Designing a minibinder for a Cytophagales phosphohistidine phosphatase

The target is phosphohistidine phosphatase from Cytophagales, possibly just one domain of it.

Target sequence: MNKELLLIRHSDANPAYRGQSDAERELTESGAVRAMHLANYLKSRNLTADALFSGISARGRQTAELLGEKNLKPQQEIIFSDDIYESSVRIMFSLITNLDENLQRVYIVGHNPILTYLTEYLTGNIIEELEPCGVLWLSTSSELNKWSQISAATMILKEYMSPATFAQV

Starting binder sequence: RLLGAKDLTPEQFEKLMSLYEEYRKKRDAGEISDEEFKEFIANIAKAMESGDLEIDLDLILKNQ

A model of the two together, with the target as the first chain:
């Protein structure tokens, strides 16, 4: 009955070329491969998603699409939000607390440093910045097991999954 | 009774997030330590459990 939140930093992206906006930066070839490895790893761990949210940047969208192919139910659409791209702890916290209570495990593909700050707020732990394609796996407690009940230091950091953890195919 | 974010009025929520942003910026600037920042987050959690968030937030602000 515990809710689970996987906070995922988008994978490695190319630097912007002249005239390209930040939002248009795309994944590198190796970044796309890494996202596919993460998708396989999450599937093998039975950590598939009931919903997947992502920012609208090209690198966020591309990461989310690769993850969702194997980890989101076929009828479920990825939910893209401008708010996640230009985000804050306030915005992300509000999004999470308003999640449909029927959702048990949710992915959010986002950006540093906001994912790091959000995790510190939700868990009360100081953590290091996420690597590209890194995953913070958070869980509610049995006492506060609704999205609407999440508050400061009410979630447990279960695991940080680094790219090194799932580099093998 | 356990209080979550949805137990806050919109005004309380905005006040809480504004206070959080102030502390987060101070921590980033080195004006407060990681330990002080953890304590601040713990104080928010305690305030949410007590149900008297407005008074506890005022106390936190005055101690800065």
């Amino acid at each position: 009955m515990n809710k689970e939140l996987l906070l995922i930093r988008h994978s490695d992206a190319n630097p912007a070329y002249r005239g390209q906006s930040d939002a248009e930066r795309e994944l590198t070839e190796s970044g796309a491969v890494r996202a596919m490895h993460l998708a396989n790893y999450l599937k093998s761990r039975n950590l598939t998603a009931d919903a997947l949210f992502s920012g609208i940047s090209a690198r966020g969208r591309q990461t989310a699409e690769l993850l969702g192919e194997k980890n989101l139910k076929p009828q479920q659409e990825i939910i893209f939000s401008d708010d996640i791209y230009e985000s804050s702890v306030r915005i992300m916290f509000s999004l999470i607390t308003n999640l449909d209570e029927n959702l048990q495990r949710v992915y959010i593909v986002g950006h540093n440093p906001i994912l790091t700050y959000l995790t510190e707020y939700l868990t009360g732990n100081i953590i290091e910045e996420l690597e590209p394609c890194g995953v913070l796996w958070l869980s509610t407690s049995s006492e506060l097991n609704k999205w609407s009940q999440i508050s400061a230091a009410t979630m447990i950091l279960k695991e940080y999954m680094s790219p090194a953890t799932f580099a093998q195919v | 009774r356990l209080l979550g974010a949805k137990d806050l009025t919109p005004e309380q929520f905005e006040k809480l997030m504004s206070l959080y942003e102030e502390y987060r910026k101070k921590r980033d600037a080195g004006e407060i330590s990681d330990e002080e920042f953890k304590e601040f987050i713990a104080n928010i959690a305690k305030a949410m459990e007590s149900g008297d968030l407005e008074i506890d937030l005022d106390l936190i602000l005055k101690n800065q």

All structures and outcomes here are computed rather than measured, so real binding may differ.

1. What happens when the starting binder receives Leu2→Lys/Ile44→Ala? Result: The design is predicted to bind more weakly, and the starting sequence stays. Position 2, in the binder's opening loop, makes no lasting target contact as either residue. Ile44, in its second helix, rests against the target's Ala152, which the much shorter alanine scarcely reaches. Lost nonpolar contact is a plausible cause, though neither substitution is tested alone.

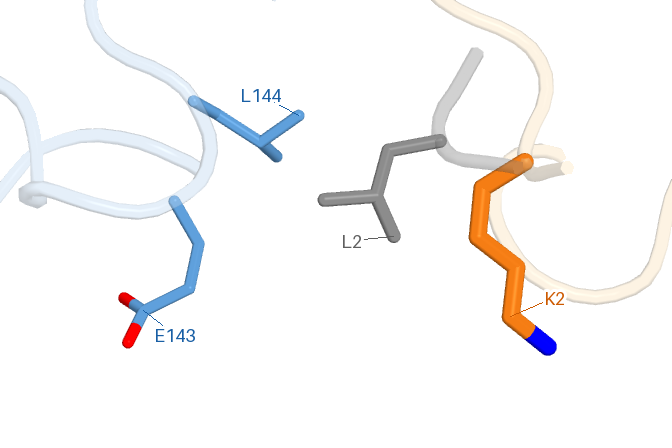
Leu2→Lys near the target's Glu143 and Leu144, with the old side chain in gray, the new one in orange and target residues in blue. Only one of the repeated predictions is pictured each time, with dashes for its possible hydrogen bonds; only those that persist from model to model count as bonds in the text.

2. How does the binder respond to Leu2→Arg/Met17→Phe/Ser18→Asp? Result: The predicted effect is positive, and all three substitutions are carried forward. Arg2 reaches the target's Leu144. In the first helix, Phe17 keeps methionine's contacts with the target's Arg90, Phe93 and Tyr121 and adds Val89; an aromatic ring may suit this largely hydrophobic patch. Position 18 has no stable contact before or after, while the binder's Ile41 now meets the target's Tyr121. The gain belongs to the set as a whole.

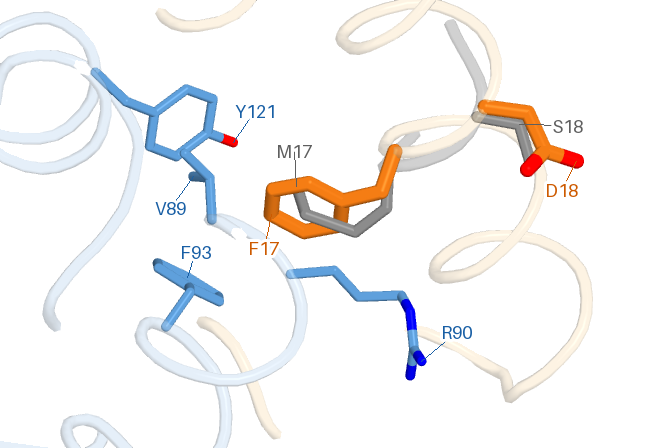
Met17→Phe and Ser18→Asp, with the target's Val89, Arg90, Phe93 and Tyr121.

3. What comes of Leu16→Ile/Tyr20→Phe in the first helix? Result: Predicted binding is about level with the best design so far, which is retained. Ile16 sits against the target's Tyr121, which leucine only grazed. Phe20 keeps tyrosine's contacts with the target's Val89 and Tyr121 and adds Tyr117, and the binder's Phe37 meets the target's Glu120. The extra contacts bring no clear benefit, and the hydroxyl of Tyr20 seems dispensable here.

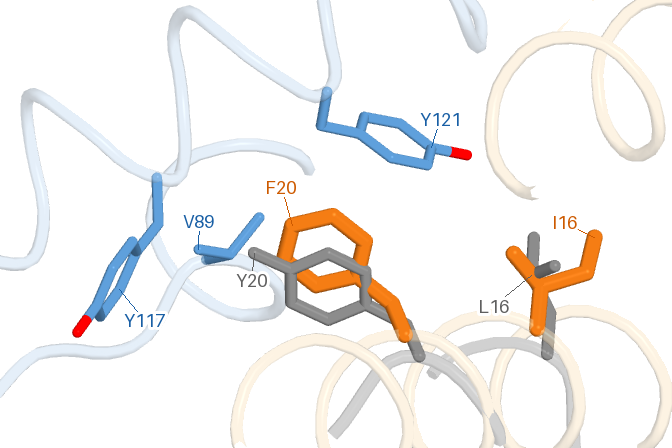
Tyr20→Phe and Leu16→Ile, with the target's Val89, Tyr117 and Tyr121.

4. Where does Arg2→Leu/Asp34→Glu leave the design? Result: The computed effect is neutral, and neither substitution is kept. Leucine lies against the target's Leu144 as arginine did, suggesting that this contact needs no positive charge. In the second helix, Glu34 only brushes the target's Ile126, loosening a contact that aspartate made, with no evident cost to the design.

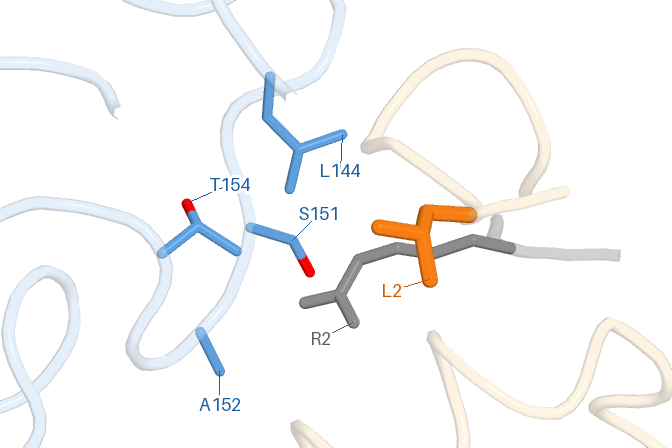
Arg2→Leu, with the target's Leu144, Ser151, Ala152 and Thr154.

5. How does Tyr20→Phe/Ile44→Leu/Leu61→Glu compare? Result: It performs about the same in silico and is set aside. Phe20 again adds the target's Tyr117, Leu44 shifts from the target's Ala152 to Tyr121, and position 61, in the third helix, stays clear of the interface. The binder's Leu16 gains contact with the target's Tyr121, and its Phe37 with Glu120 and Ile126, while its Glu14 loses a salt bridge to the target's Arg90. These changes may offset one another, or each may matter little.

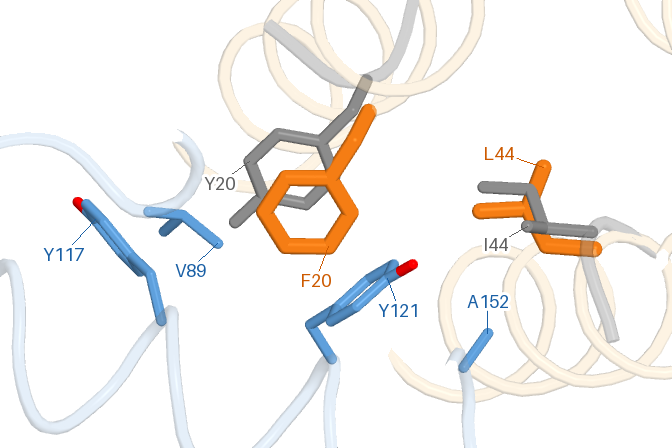
Tyr20→Phe and Ile44→Leu, with the target's Val89, Tyr117, Tyr121 and Ala152.

6. What is the effect of Arg27→Gln/Ile44→Val? Result: The design is predicted to bind far more weakly and is dropped. Arg27, in the first helix, forms a salt bridge with the target's Glu120; neutral glutamine cannot, and merely skims the target's Ile126. The binder's Arg24 pairs with Glu120 instead, apparently without making up the loss. Val44 still touches the target's Ala152, but the binder's Met48 leaves the target's Ser151. The missing Arg27 salt bridge is the leading suspect.

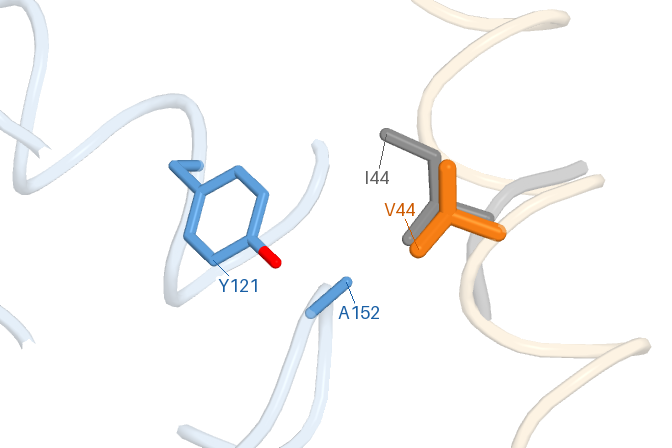
Ile44→Val, with the target's Tyr121 and Ala152.

7. What follows from Glu21→Phe/Lys38→Val? Result: The pair is computed to be strongly unfavorable and is not kept. Glu21, in the first helix, hardly reaches the target's Ser88 and Val89, whereas phenylalanine settles against Val89. Position 38 touches the target's Ile126 as either residue, and the binder's Ala45 loses the target's Ala152. These contacts do not explain so large a decline. Valine's poor fit in helices, or the removal of two charged side chains, may contribute.

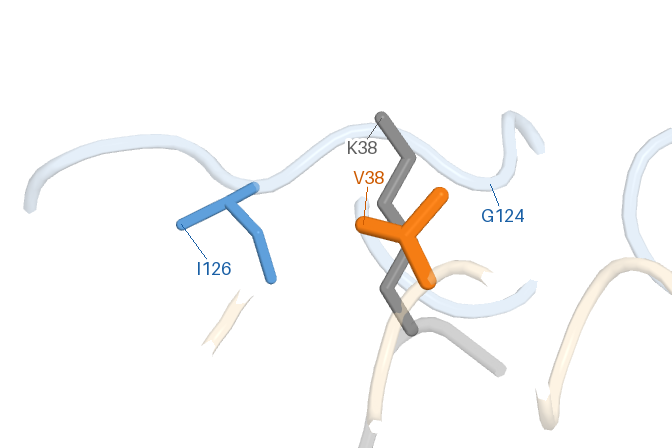
Lys38→Val, with the target's Gly124 and Ile126.

8. How does the design fare with Glu14→Gln/Ile44→Val? Result: Predicted binding is essentially unchanged, so the best design so far stands. Gln14, in the first helix, gives up glutamate's salt bridge to the target's Arg90, while Val44 maintains contact with the target's Ala152. That salt bridge therefore looks expendable. Since valine is tolerated here, Arg27→Gln becomes the likelier cause of the decline in design 6.

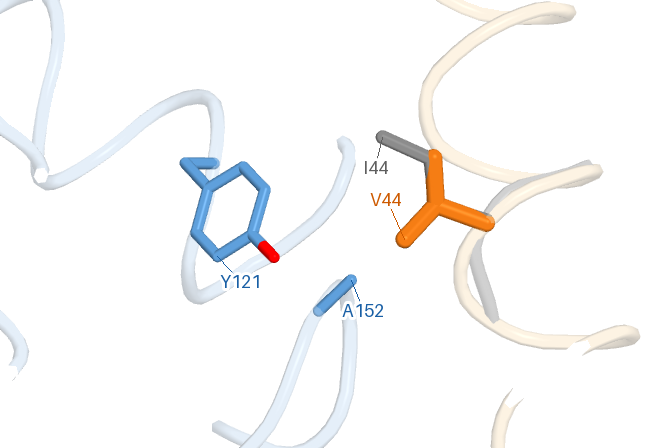
Ile44→Val, with the target's Tyr121 and Ala152.

9. What does Leu16→Glu/Ile41→Val do? Result: The design underperforms in silico, and both substitutions are discarded. Glu16 forms a hydrogen bond with the target's Tyr121, which leucine only grazed, and Val41, in the second helix, touches the same tyrosine as isoleucine did. The new bond may not repay the cost of taking a charged group partly out of water, or the smaller valine may cover the ring less well.

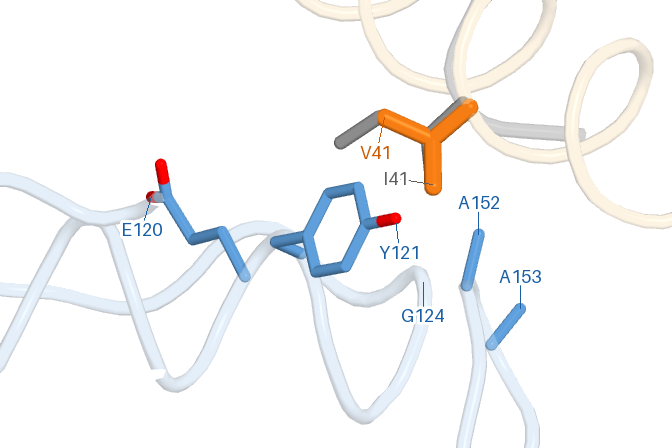
Ile41→Val, with the target's Glu120, Tyr121, Gly124, Ala152 and Ala153.

10. What changes with Gly4→Thr/Glu14→Asn? Result: The design is predicted to bind more tightly and becomes the best design so far. Gly4, in the opening loop, makes only glancing contact with the target's Ser148 and Gln149; threonine supplies a side chain that rests on Gln149 and may also stiffen the loop. Asn14 replaces the salt bridge to the target's Arg90 with a hydrogen bond, and the binder's Lys38 gains contact with the target's Gly124. Either substitution, or both, could be responsible.

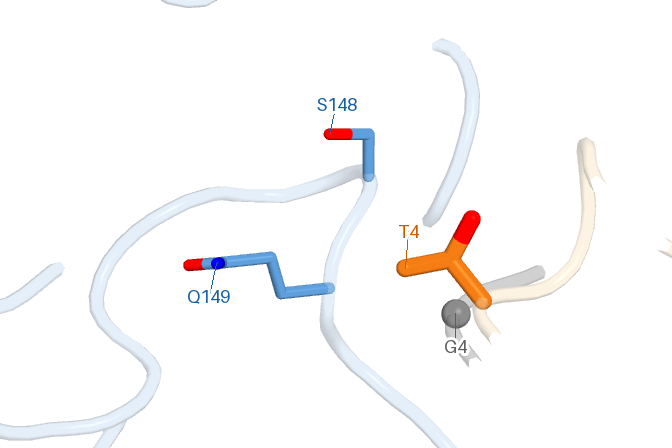
Gly4→Thr, with the target's Ser148 and Gln149.

11. How does Leu16→Ile/Arg24→Met/Asp34→Asn measure up? Result: The predicted effect is negligible, and nothing is carried forward. Position 16 still only brushes the target's Tyr121, Met24 lies against the target's Tyr117 as arginine did, and Asn34 stays on the target's Ile126. The binder's Tyr20 gains contact with Tyr117 and hydrogen bonds to the backbone of both target tyrosines. Meanwhile its Arg2 loses a hydrogen bond to the target's Ser151, present in the best design so far.

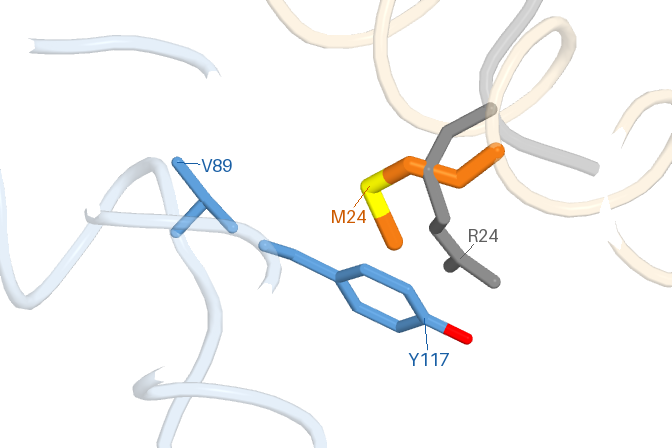
Arg24→Met, with the target's Val89 and Tyr117.

12. What is the outcome of Arg24→Met/Phe40→Glu? Result: The pair is computed to be unfavorable and is left behind. Met24 touches the target's Val89 as well as Tyr117, and the binder's Leu16 meets the target's Tyr121. As in design 11, Tyr20 gains its backbone hydrogen bonds and Arg2 loses its bond. Because Met24 was tolerated there, suspicion falls on Phe40→Glu. Neither residue at position 40 holds a target contact, so the phenylalanine may instead support the binder's own fold.

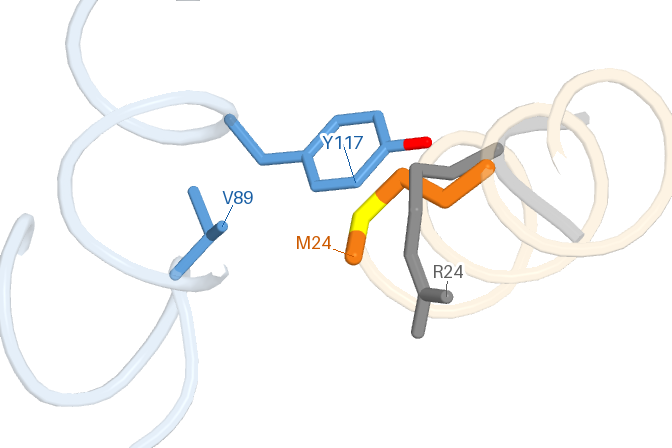
Arg24→Met, with the target's Val89 and Tyr117.

13. What does Leu16→Ile/Asp34→Asn yield? Result: It matches the best design so far in silico without replacing it. Ile16 remains at the fringe of the target's Tyr121, and Asn34 keeps aspartate's contact with the target's Ile126. The binder's Arg2 loses its hydrogen bond to the target's Ser151, and its Lys38 leaves the target's Gly124, so neither contact seems essential. Design 11 differs only by Arg24→Met, which suggests that this substitution is roughly neutral too.

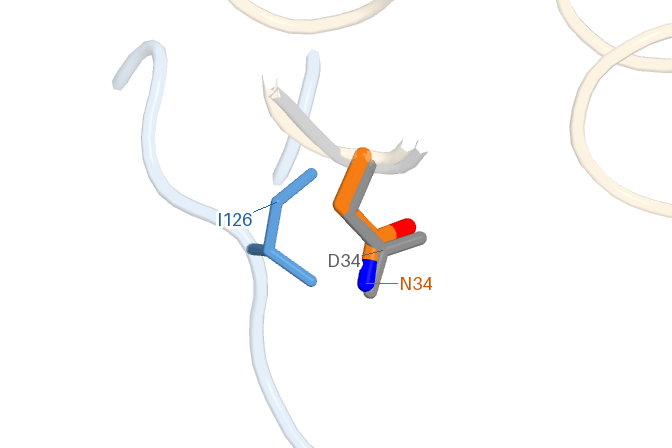
Asp34→Asn, with the target's Ile126.

14. How does Ala5→Pro/Phe17→Met affect the binder? Result: Predicted binding hardly moves, and the pair is not adopted. In the opening loop, Pro5 keeps alanine's contact with the target's Phe93 but trades Thr97 for Ile150 and Ser151. Met17 holds the target's Val89 and Arg90 while losing Phe93 and Tyr121, and the binder's Ala45 leaves the target's Ala152. Either proline compensates for the lost ring, or methionine serves nearly as well as phenylalanine.

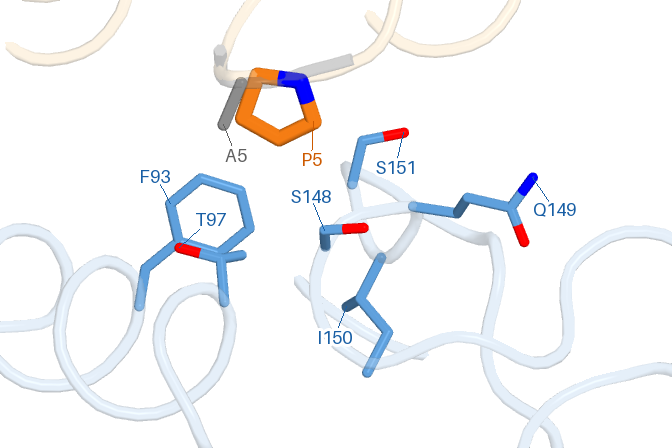
Ala5→Pro, with the target's Phe93, Thr97, Ser148, Gln149, Ile150 and Ser151.

15. What happens with Arg2→Val/Arg24→His/Ala45→Gln? Result: The predicted effect is negative, so the best design so far is kept. Val2 touches the target's Leu144 but cannot hydrogen bond to Ser151, and His24 stays against the target's Tyr117. Gln45 moves from the target's Ala152 to Ala153, bonding to its backbone. The binder's Thr4 gains the target's Ser148 and its Glu21 forms a salt bridge with Arg90, but its Asp28 loses a hydrogen bond to Tyr117. That loss, or the added bulk at position 45, may outweigh the gains.

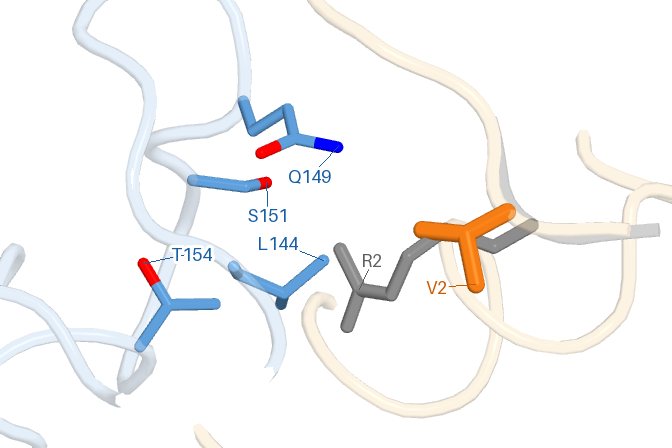
Arg2→Val, with the target's Leu144, Gln149, Ser151 and Thr154.

16. What comes of Asp34→Ile/Ile44→Phe in the second helix? Result: The design underperforms by a wide margin in silico and is dropped. Ile34 still meets the target's Ile126, and Phe44 touches the target's Tyr121 as well as Ala152. The contacts lost, from the binder's Arg2 to Ser151 and Lys38 to Gly124, also vanished without penalty in design 13, so they explain little. The ring may be too bulky at position 44, or position 34 may prefer a polar residue.

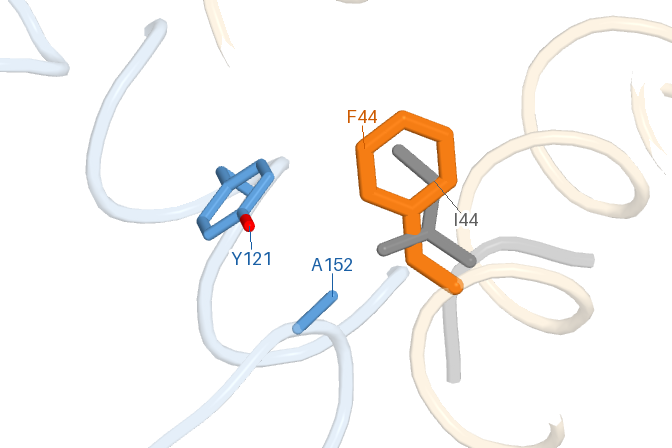
Ile44→Phe, with the target's Tyr121 and Ala152.

17. How does the binder respond to Arg2→Asn/Phe17→Glu/Asp28→Met? Result: It is predicted to bind much more weakly, and the substitutions are not kept. No reliable binding arrangement emerges, so only the old contacts can be read. Arg2 met the target's Leu144 and Ser151, Phe17 covered its Val89, Arg90, Phe93 and Tyr121, and Asp28 hydrogen bonded to its Tyr117. A negative charge on that largely hydrophobic patch is a likely problem, though the other substitutions may contribute.

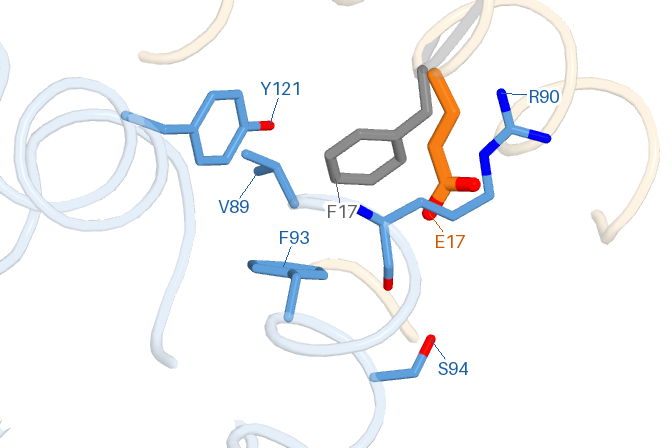
Phe17→Glu laid onto the earlier design's pose, with the target's Val89, Arg90, Phe93, Ser94 and Tyr121.

The best design overall is design 10, which carries Leu2→Arg/Gly4→Thr/Glu14→Asn/Met17→Phe/Ser18→Asp. It outperforms the starting binder in silico, and its interface is predicted with confidence. In this model, the binder's Asp18 also forms a salt bridge with the target's Arg90.

Final binder sequence: RRLTAKDLTPEQFNKLFDLYEEYRKKRDAGEISDEEFKEFIANIAKAMESGDLEIDLDLILKNQ

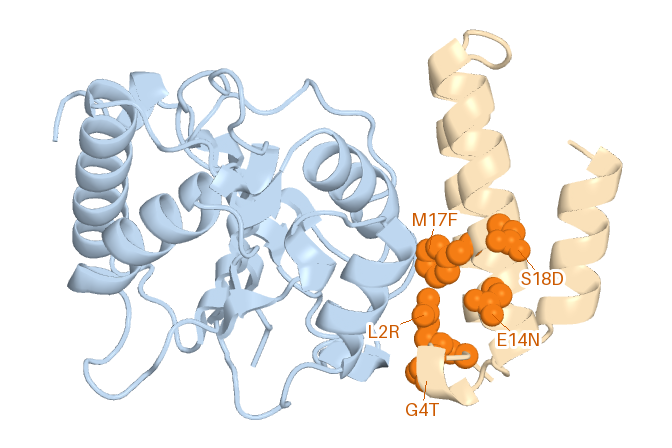
The final complex, with the target in pale blue, the binder in pale orange and side chains that differ from the start as orange spheres.

What does this target want from a binder? The predictions favor hydrophobic cover for the target's Val89, Phe93 and Tyr121, supplied by the binder's Phe13, phenylalanine or methionine at 17, an aromatic ring at 20 and Ile41. Around this patch, they favor the binder's Arg27 opposite the target's Glu120 and its Asp28 bonded to the target's Tyr117. The best design meets the target's Arg90 with Asn14 and Asp18, and a charge at 14 appears unnecessary.

Near the target's Ala152, the predictions favor a medium-sized aliphatic residue at binder position 44 (isoleucine, leucine or valine), with alanine at 45. In the binder's opening loop, they favor Thr4 against the target's Gln149, alanine or proline at 5 against Phe93, and arginine or leucine at 2 against Leu144. Binder position 34 tolerates aspartate, asparagine or glutamate.

The predictions argue against removing the binder's Arg27, putting glutamate at 16, 17 or 40, placing alanine or phenylalanine at 44, or combining Phe21 with Val38. Every substitution was made alongside others, so these preferences remain inferences, and added contacts alone are a poor guide to predicted binding.